Interviewer: The target is a DUF1108 family protein from Staphylococcus.

Target sequence: MYFKEGKQINQIIEIEGFKLRKQVIREKYKVRVIVLTMDYNYVDEVTVTSETDIDAAEEVLMQSVYDYIRYETDELDKIIACFTKG

Starting binder: HKKLSPKELEAFRKELEAFLKGFKEVHARRTVRAAENSGDPVKTARVKKRNEESYNRHKKRADEALARAAN

Computed backbone of the complex, before any changes:
């Protein structure tokens, strides 16, 4: 997917040492906020119908992203390190 | 590197199994339910695919770590 109609903002964010991509896509009657991995794998997204709701929707999205990071990286790595550190 | 004792290996296996079970029964189900509640079938399909790929990756990593600790 290259361009879509409407404006798309892309930025790299960093959470607990992990870089992720945040995309804000403005469509005719809605705004989509999508988080992807650096390899463009899907993490989660939210959709809102008003610019004034974007910040609150992003807070909900970030809670989901923190949970994703935990189950993708931190928890398993901690378990493995606990039993295998030299 | 050092091998784990039988007791340590059993504890390691149990912790890895608990993580994988929690991923499947708690995390993956919760995220699918949330996606379904959004009313967006595309989002729901994406979350299901993501969870399946993540689980398989975690299972592989856990099996490899356990095998290394046993040898």
């Amino acid at each position: 997917m290259y361009f879509k109609e409407g404006k798309q903002i892309n930025q790299i964010i960093e959470i607990e040492g992990f870089k992720l991509r945040k995309q804000v896509i403005r469509e005719k009657y809605k705004v989509r906020v999508i988080v992807l991995t650096m390899d463009y794998n899907y993490v989660d997204e939210v959709t809102v119908t008003s610019e004034t709701d974007i910040d609150a929707a992003e807070e909900v999205l970030m809670q989901s992203v923190y949970d994703y990071i935990r189950y993708e990286t931190d928890e398993l790595d901690k378990i493995i390190a606990c039993f295998t550190k030299g | 590197h050092k091998k784990l004792s039988p007791k340590e290996l059993e504890a390691f296996r149990k912790e890895l199994e608990a993580f994988l079970k929690g991923f499947k029964e708690v995390h993956a189900r919760r995220t699918v339910r949330a996606a379904e509640n959004s009313g967006d079938p595309v989002k729901t399909a994406r979350v299901k695919k993501r969870n399946e790929e993540s689980y398989n990756r975690h299972k592989k990593r856990a099996d490899e770590a356990l095998a290394r600790a046993a040898n």

Designer: The structures are computed, so every effect on binding is a prediction, not a measurement.

Interviewer: The first trial makes L4E and D40Y in the binder. Loop residue Leu4 rests against target Phe83, while Asp40 has no stable partner. What do they do to binding?

Designer: They sharply impair predicted binding, leaving no reliable pose. A charged glutamate may suit that aromatic surface poorly, though Tyr40 could contribute.

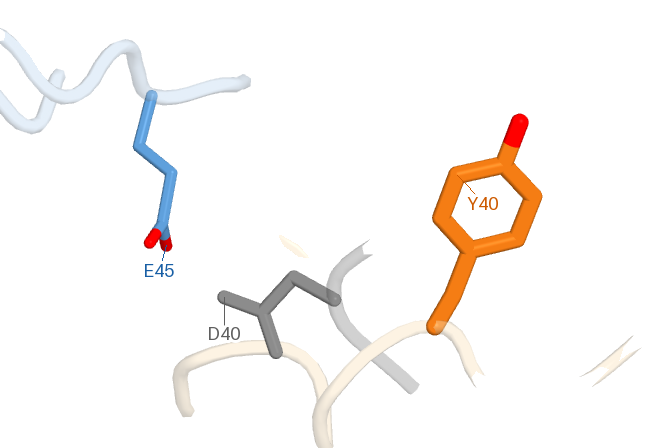
D40Y overlaid on the parent's pose with target Glu45; old side chains are gray, new ones orange and target residues blue. Dashes in these pictures mark polar contacts in a single prediction; the text follows the consensus of the predictions, so the two can differ.

Interviewer: Next come F19I and R46W. Phe19, in the first helix, touches target Glu75, Leu76 and Ile79. Arg46, in the second, pairs with target Glu45 near Tyr42 and Arg32. What is the expected outcome?

Designer: Probably much weaker binding. The complex cannot be placed with confidence, perhaps because it loses both a broad ring and a salt bridge.

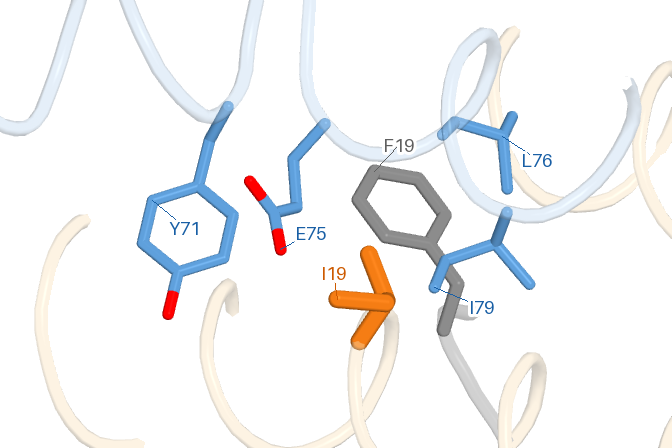
F19I with target Tyr71, Glu75, Leu76 and Ile79.

Interviewer: Can I order E8K, F12I, D40E and S54G without losing binding? Glu8 grazes target Phe83, and Phe12 covers Ile79, Ile80, Phe83 and Thr84. Asp40 is free, and Ser54 hydrogen-bonds to target Glu72.

Designer: No, predicted binding drops steeply, with no dependable pose. Isoleucine may underfill the hydrophobic patch, and glycine removes a hydroxyl and can loosen a helix.

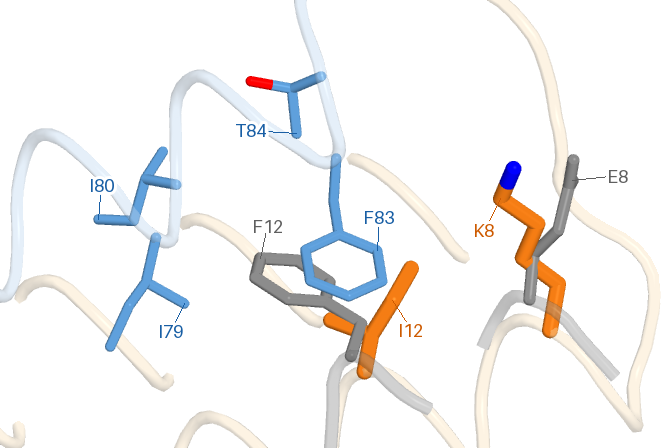
F12I and E8K overlaid on the parent's pose with target Ile79, Ile80, Phe83 and Thr84.

Interviewer: His27 lies against target Tyr71, and Asn37, further along the first helix, has no lasting contact. How do H27I and N37H look?

Designer: Promising: predicted binding improves, and this becomes the parent. The pose shifts, with Ile27 disengaged, His37 reaching target Val46, and binder Val26 meeting target Asp67 and Tyr71. The new seating may explain the gain, but neither change is isolated.

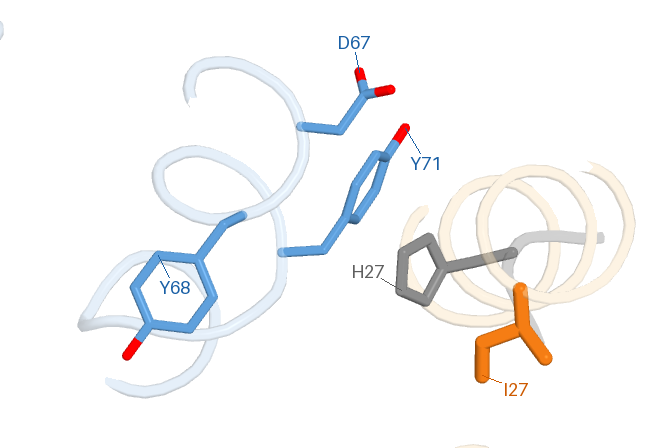
H27I with target Asp67, Tyr68 and Tyr71.

Interviewer: Val26 now has those contacts, and binder Lys43 pairs with target Glu45, close to the like-charged Arg32. Do V26I and K43Y weaken or strengthen binding?

Designer: They greatly weaken it in the prediction. No trustworthy pose emerges, so contacts cannot explain why.

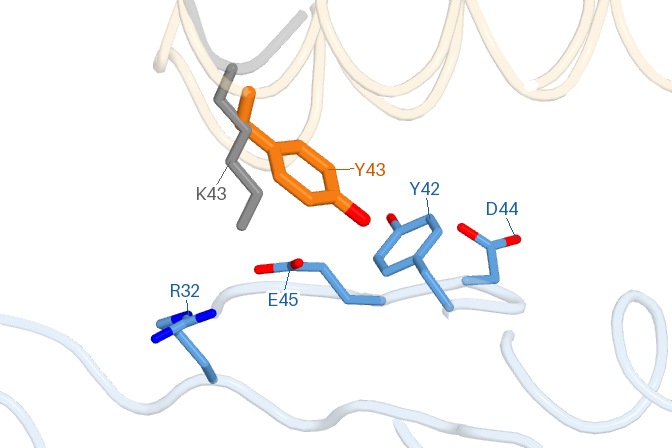
K43Y overlaid on the parent's pose with target Arg32, Tyr42, Asp44 and Glu45.

Interviewer: Val26 touches target Asp67 and Tyr71, and Arg30 forms a salt bridge with target Glu72. Does the binder do better with V26L and R30H?

Designer: No, predicted binding is about the same, and the parent stays. Leu26 adds target Tyr68, while His30 hydrogen-bonds to target Ser64, Asp44 and the Val43 backbone. Those gains may just offset the salt bridges lost at binder positions 30 and 43.

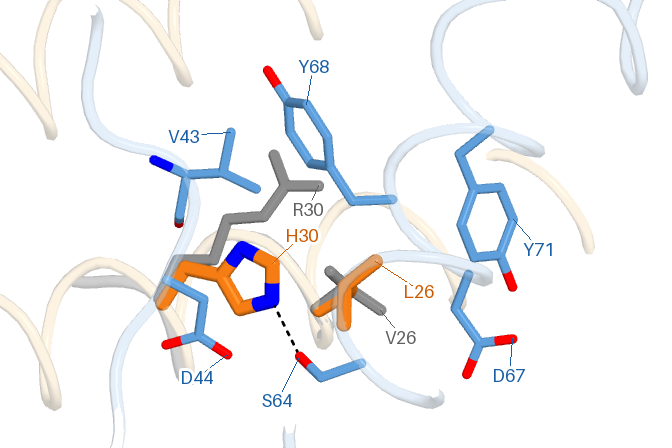
R30H and V26L, old binder overlaid on the new pose, with target Val43, Asp44, Tyr68 and Tyr71.

Interviewer: Phe23 sits against target Tyr71 and Glu72, and His37 against Val46. Explain what F23I and H37M do.

Designer: They impair modelled binding. Ile23 keeps only Tyr71, and Met37 moves to target Thr47. Binder Arg33 and Lys43 also lose polar contacts, suggesting a poorer overall fit.

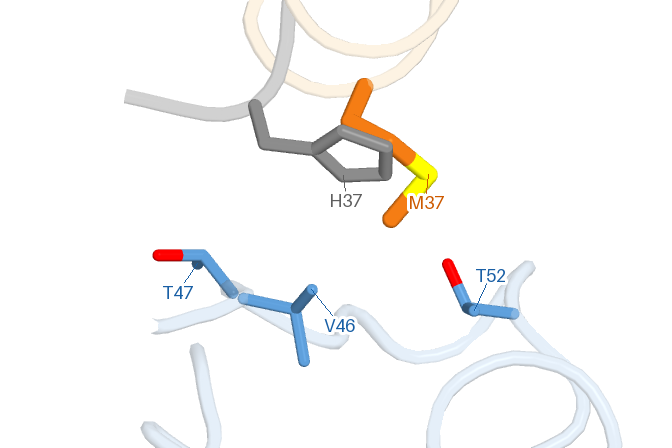
H37M with target Val46, Thr47 and Thr52.

Interviewer: What should I expect from L4I, F19Y, R30L and H58L? Leu4 touches target Phe83, Phe19 spans Tyr71 to Ile79, and Arg30 pairs with Glu72. His58 meets target Leu76 and bonds to the Tyr71 backbone.

Designer: Probably diminished binding. Tyr19 gains a bond to that backbone as Leu58 loses one. Leu30 trades the salt bridge for contact with target Val43, Asp44 and Tyr68, and Ile4 only brushes Phe83. The losses may outweigh the gains.

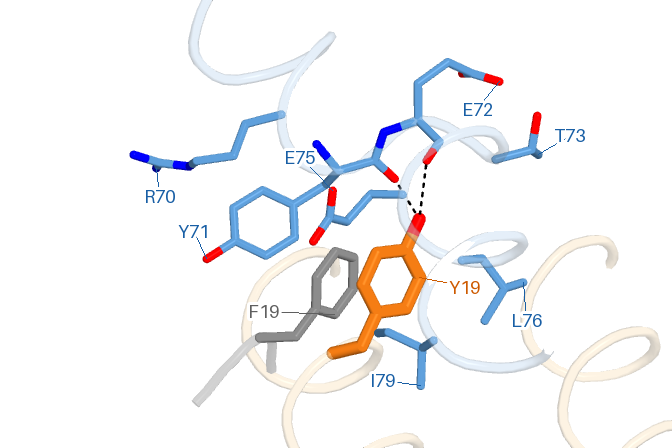
F19Y with target Tyr71, Glu75, Leu76 and Ile79.

Interviewer: Arg33 pairs with target Asp44 and bonds to Ser64, while His58 contacts Tyr71 and Leu76. Can I safely order R33S and H58Y?

Designer: No, binding likely drops. Tyr58 bonds to target Glu72, but Ser33 seems too short to reach its partners. The pose shifts, and binder Val26 and Arg30 lose their contacts.

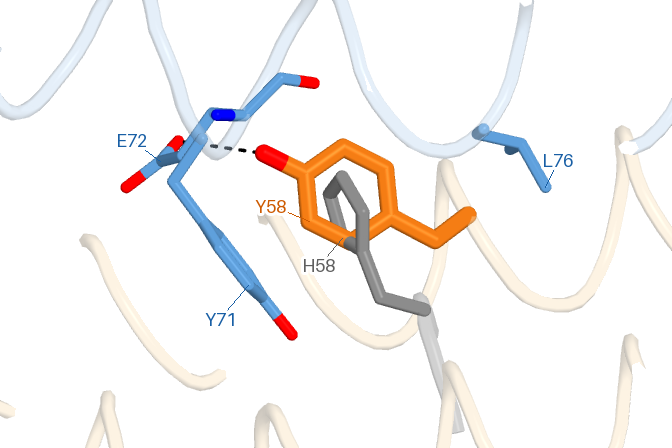
H58Y with target Tyr71, Glu72 and Leu76.

Interviewer: How do F12W and F23Y look? Phe12 lies on target Ile80, Phe83 and Thr84, and Phe23 on Tyr71 and Glu72.

Designer: Very poor: predicted binding deteriorates badly, with no credible pose. Either larger side chain might crowd the interface.

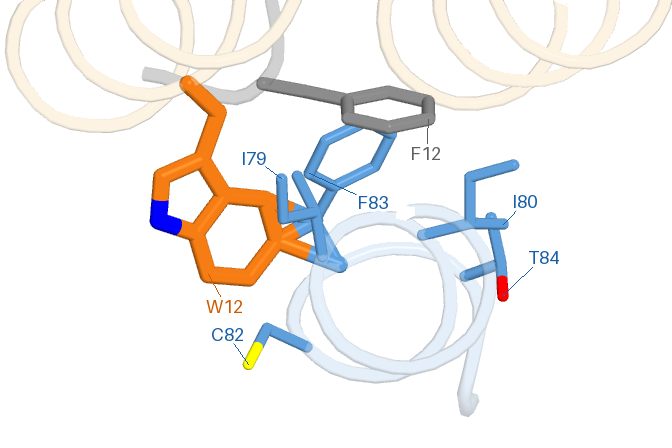
F12W with target Ile79, Ile80, Phe83 and Thr84.

Interviewer: Glu15 touches target Ile79 and Phe83, and Arg30 pairs with Glu72. Do E15L and R30H strengthen or weaken binding?

Designer: They weaken computed binding. Leu15 keeps only Phe83, and His30 again bonds to target Ser64 and the Val43 backbone. R30H was neutral alongside V26L, so Leu15 may be costly, or His30 may need Leu26.

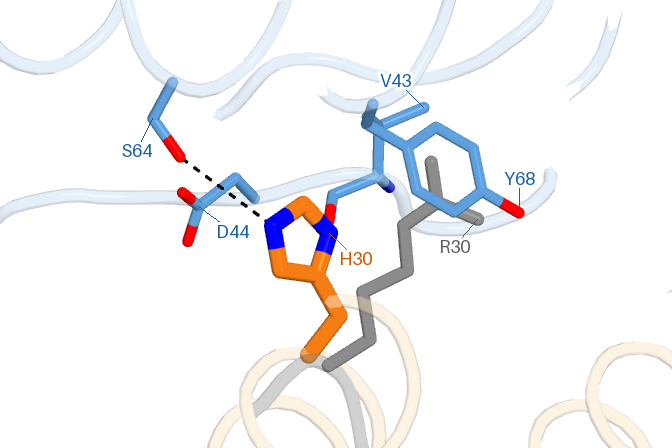
R30H, old binder overlaid on the new pose, with target Val43, Asp44, Ser64 and Tyr68.

Interviewer: Is binding better with V26I, I27H, R30Q and K43Y? Val26 meets target Asp67 and Tyr71, Ile27 is free, and Arg30 and Lys43 pair with target Glu72 and Glu45 respectively.

Designer: Yes, predicted binding is far better, making this the parent. Ile26 touches target Tyr68 and Tyr71, and Gln30 bonds to the Val43 backbone. Binder Tyr43 bonds to the backbone of target Tyr40 and Tyr42, while binder Arg33 and Ala34 also settle against Tyr42. Gripping this loop and strand plausibly drives the gain. V26I and K43Y fared badly as a pair, so they apparently need Gln30, the restored His27, or both.

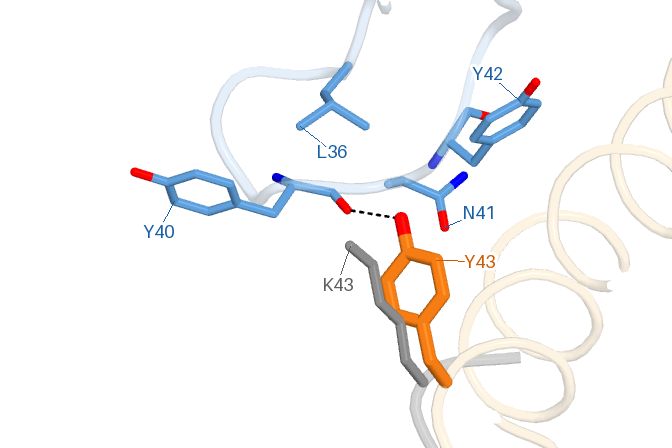
K43Y, old binder overlaid on the new pose, with target Leu36, Tyr40, Asn41 and Tyr42.

Interviewer: Glu15 touches target Phe83, and Arg33 lies along Tyr42 and pairs with Asp44. What do E15D and R33I do?

Designer: They severely impair predicted binding. Asp15 keeps Phe83 and Ile33 keeps Tyr42, but the salt bridge disappears. It also vanished with Ser33, suggesting that arginine's reach and charge matter.

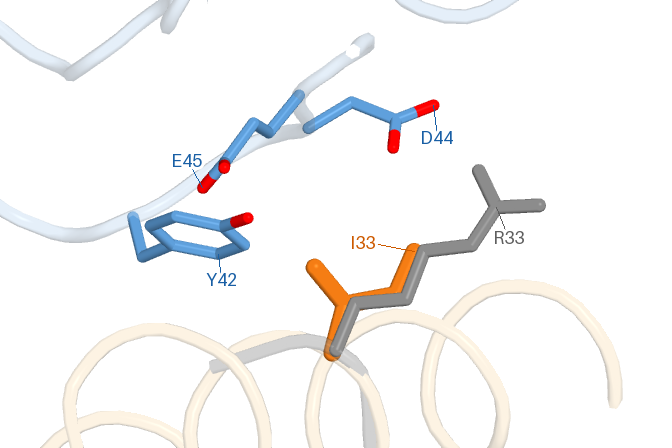
R33I with target Tyr42, Asp44 and Glu45.

Interviewer: Phe23 contacts target Tyr71 and Glu72, while Lys24 has no regular partner. What is expected of F23L and K24E?

Designer: Probably improved binding, and both carry into the new parent. Leu23 keeps Tyr71, Glu24 stays free, and binder His27 gains a hydrogen bond to target Glu72. The smaller leucine may make room for it, though Glu24 could also contribute.

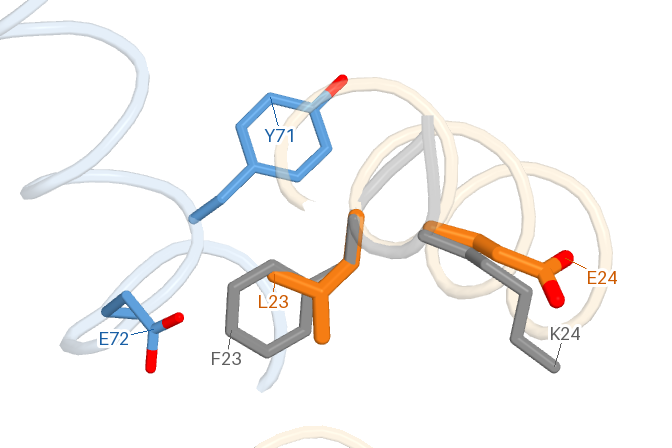
F23L and K24E with target Tyr71 and Glu72.

Interviewer: Lys2 skims target Phe83, Thr84 and Gly86, and Ala34 sits against Tyr42. Can I order K2Q and A34D without worry?

Designer: No, binding likely falls a long way. Neither new residue holds a contact, and binder Arg33 loses target Tyr42 too. A charged aspartate probably fits poorly where a methyl met the ring.

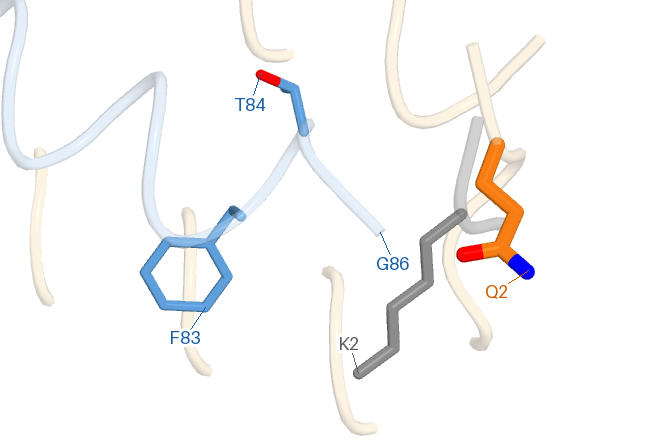
K2Q with target Phe83, Thr84 and Gly86.

Interviewer: Leu16 lightly touches target Leu76, Ile79 and Ile80, and Ile26 meets Tyr68 and Tyr71. How do L16I and I26Y look?

Designer: Poor: predicted binding deteriorates greatly. Ile16 loses Ile80, and Tyr26 adds target Asp67. Binder Gln30 loses target Tyr68, and binder Tyr43 loses its bond to Tyr40, so the bulky ring may displace its neighbours.

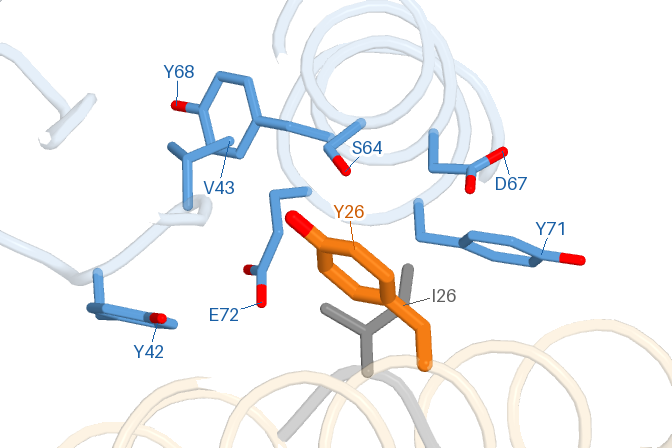
I26Y with target Asp67, Tyr68 and Tyr71.

Interviewer: Which design is best overall?

Designer: The parent formed by F23L and K24E, which also carries V26I, R30Q, N37H and K43Y. Its predicted binding is far better than the start's.

Final binder: HKKLSPKELEAFRKELEAFLKGLEEIHARQTVRAAEHSGDPVYTARVKKRNEESYNRHKKRADEALARAAN

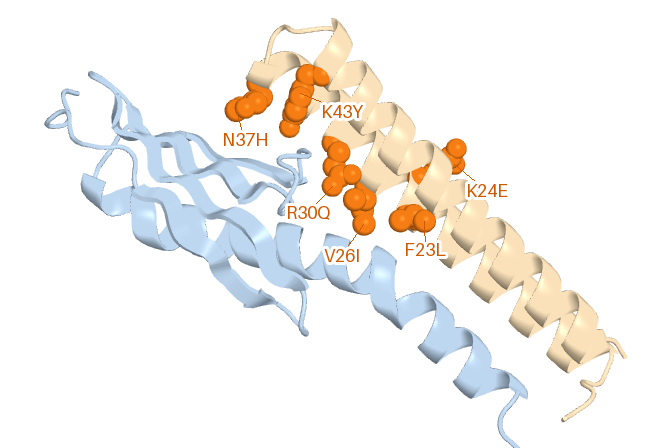
The final complex, target pale blue and binder pale orange, with side chains that differ from the start as orange spheres.

Interviewer: What does this target want from a binder?

Designer: The predictions favor hydrophobic cover for the target's helical surface: binder Leu4, Phe12 and Phe19 over Leu76, Ile79, Ile80 and Phe83, and the medium-sized Leu23 and Ile26 around Tyr68 and Tyr71. Binder His27, Ser54 and His58 supply hydrogen bonds to target Glu72, and Arg61 pairs with Asp77.

Along the target's loop and strand, they favor binder Gln30 and Tyr43 bonding to backbone, a small Ala34 against Tyr42, Arg33 pairing with Asp44, and His37 bonding to Glu45.

They disfavor resizing Phe12, an aromatic ring at 26, removing the charge at 33, and acidic residues at 4 or 34. Each was changed alongside other positions, so these cautions remain inferences.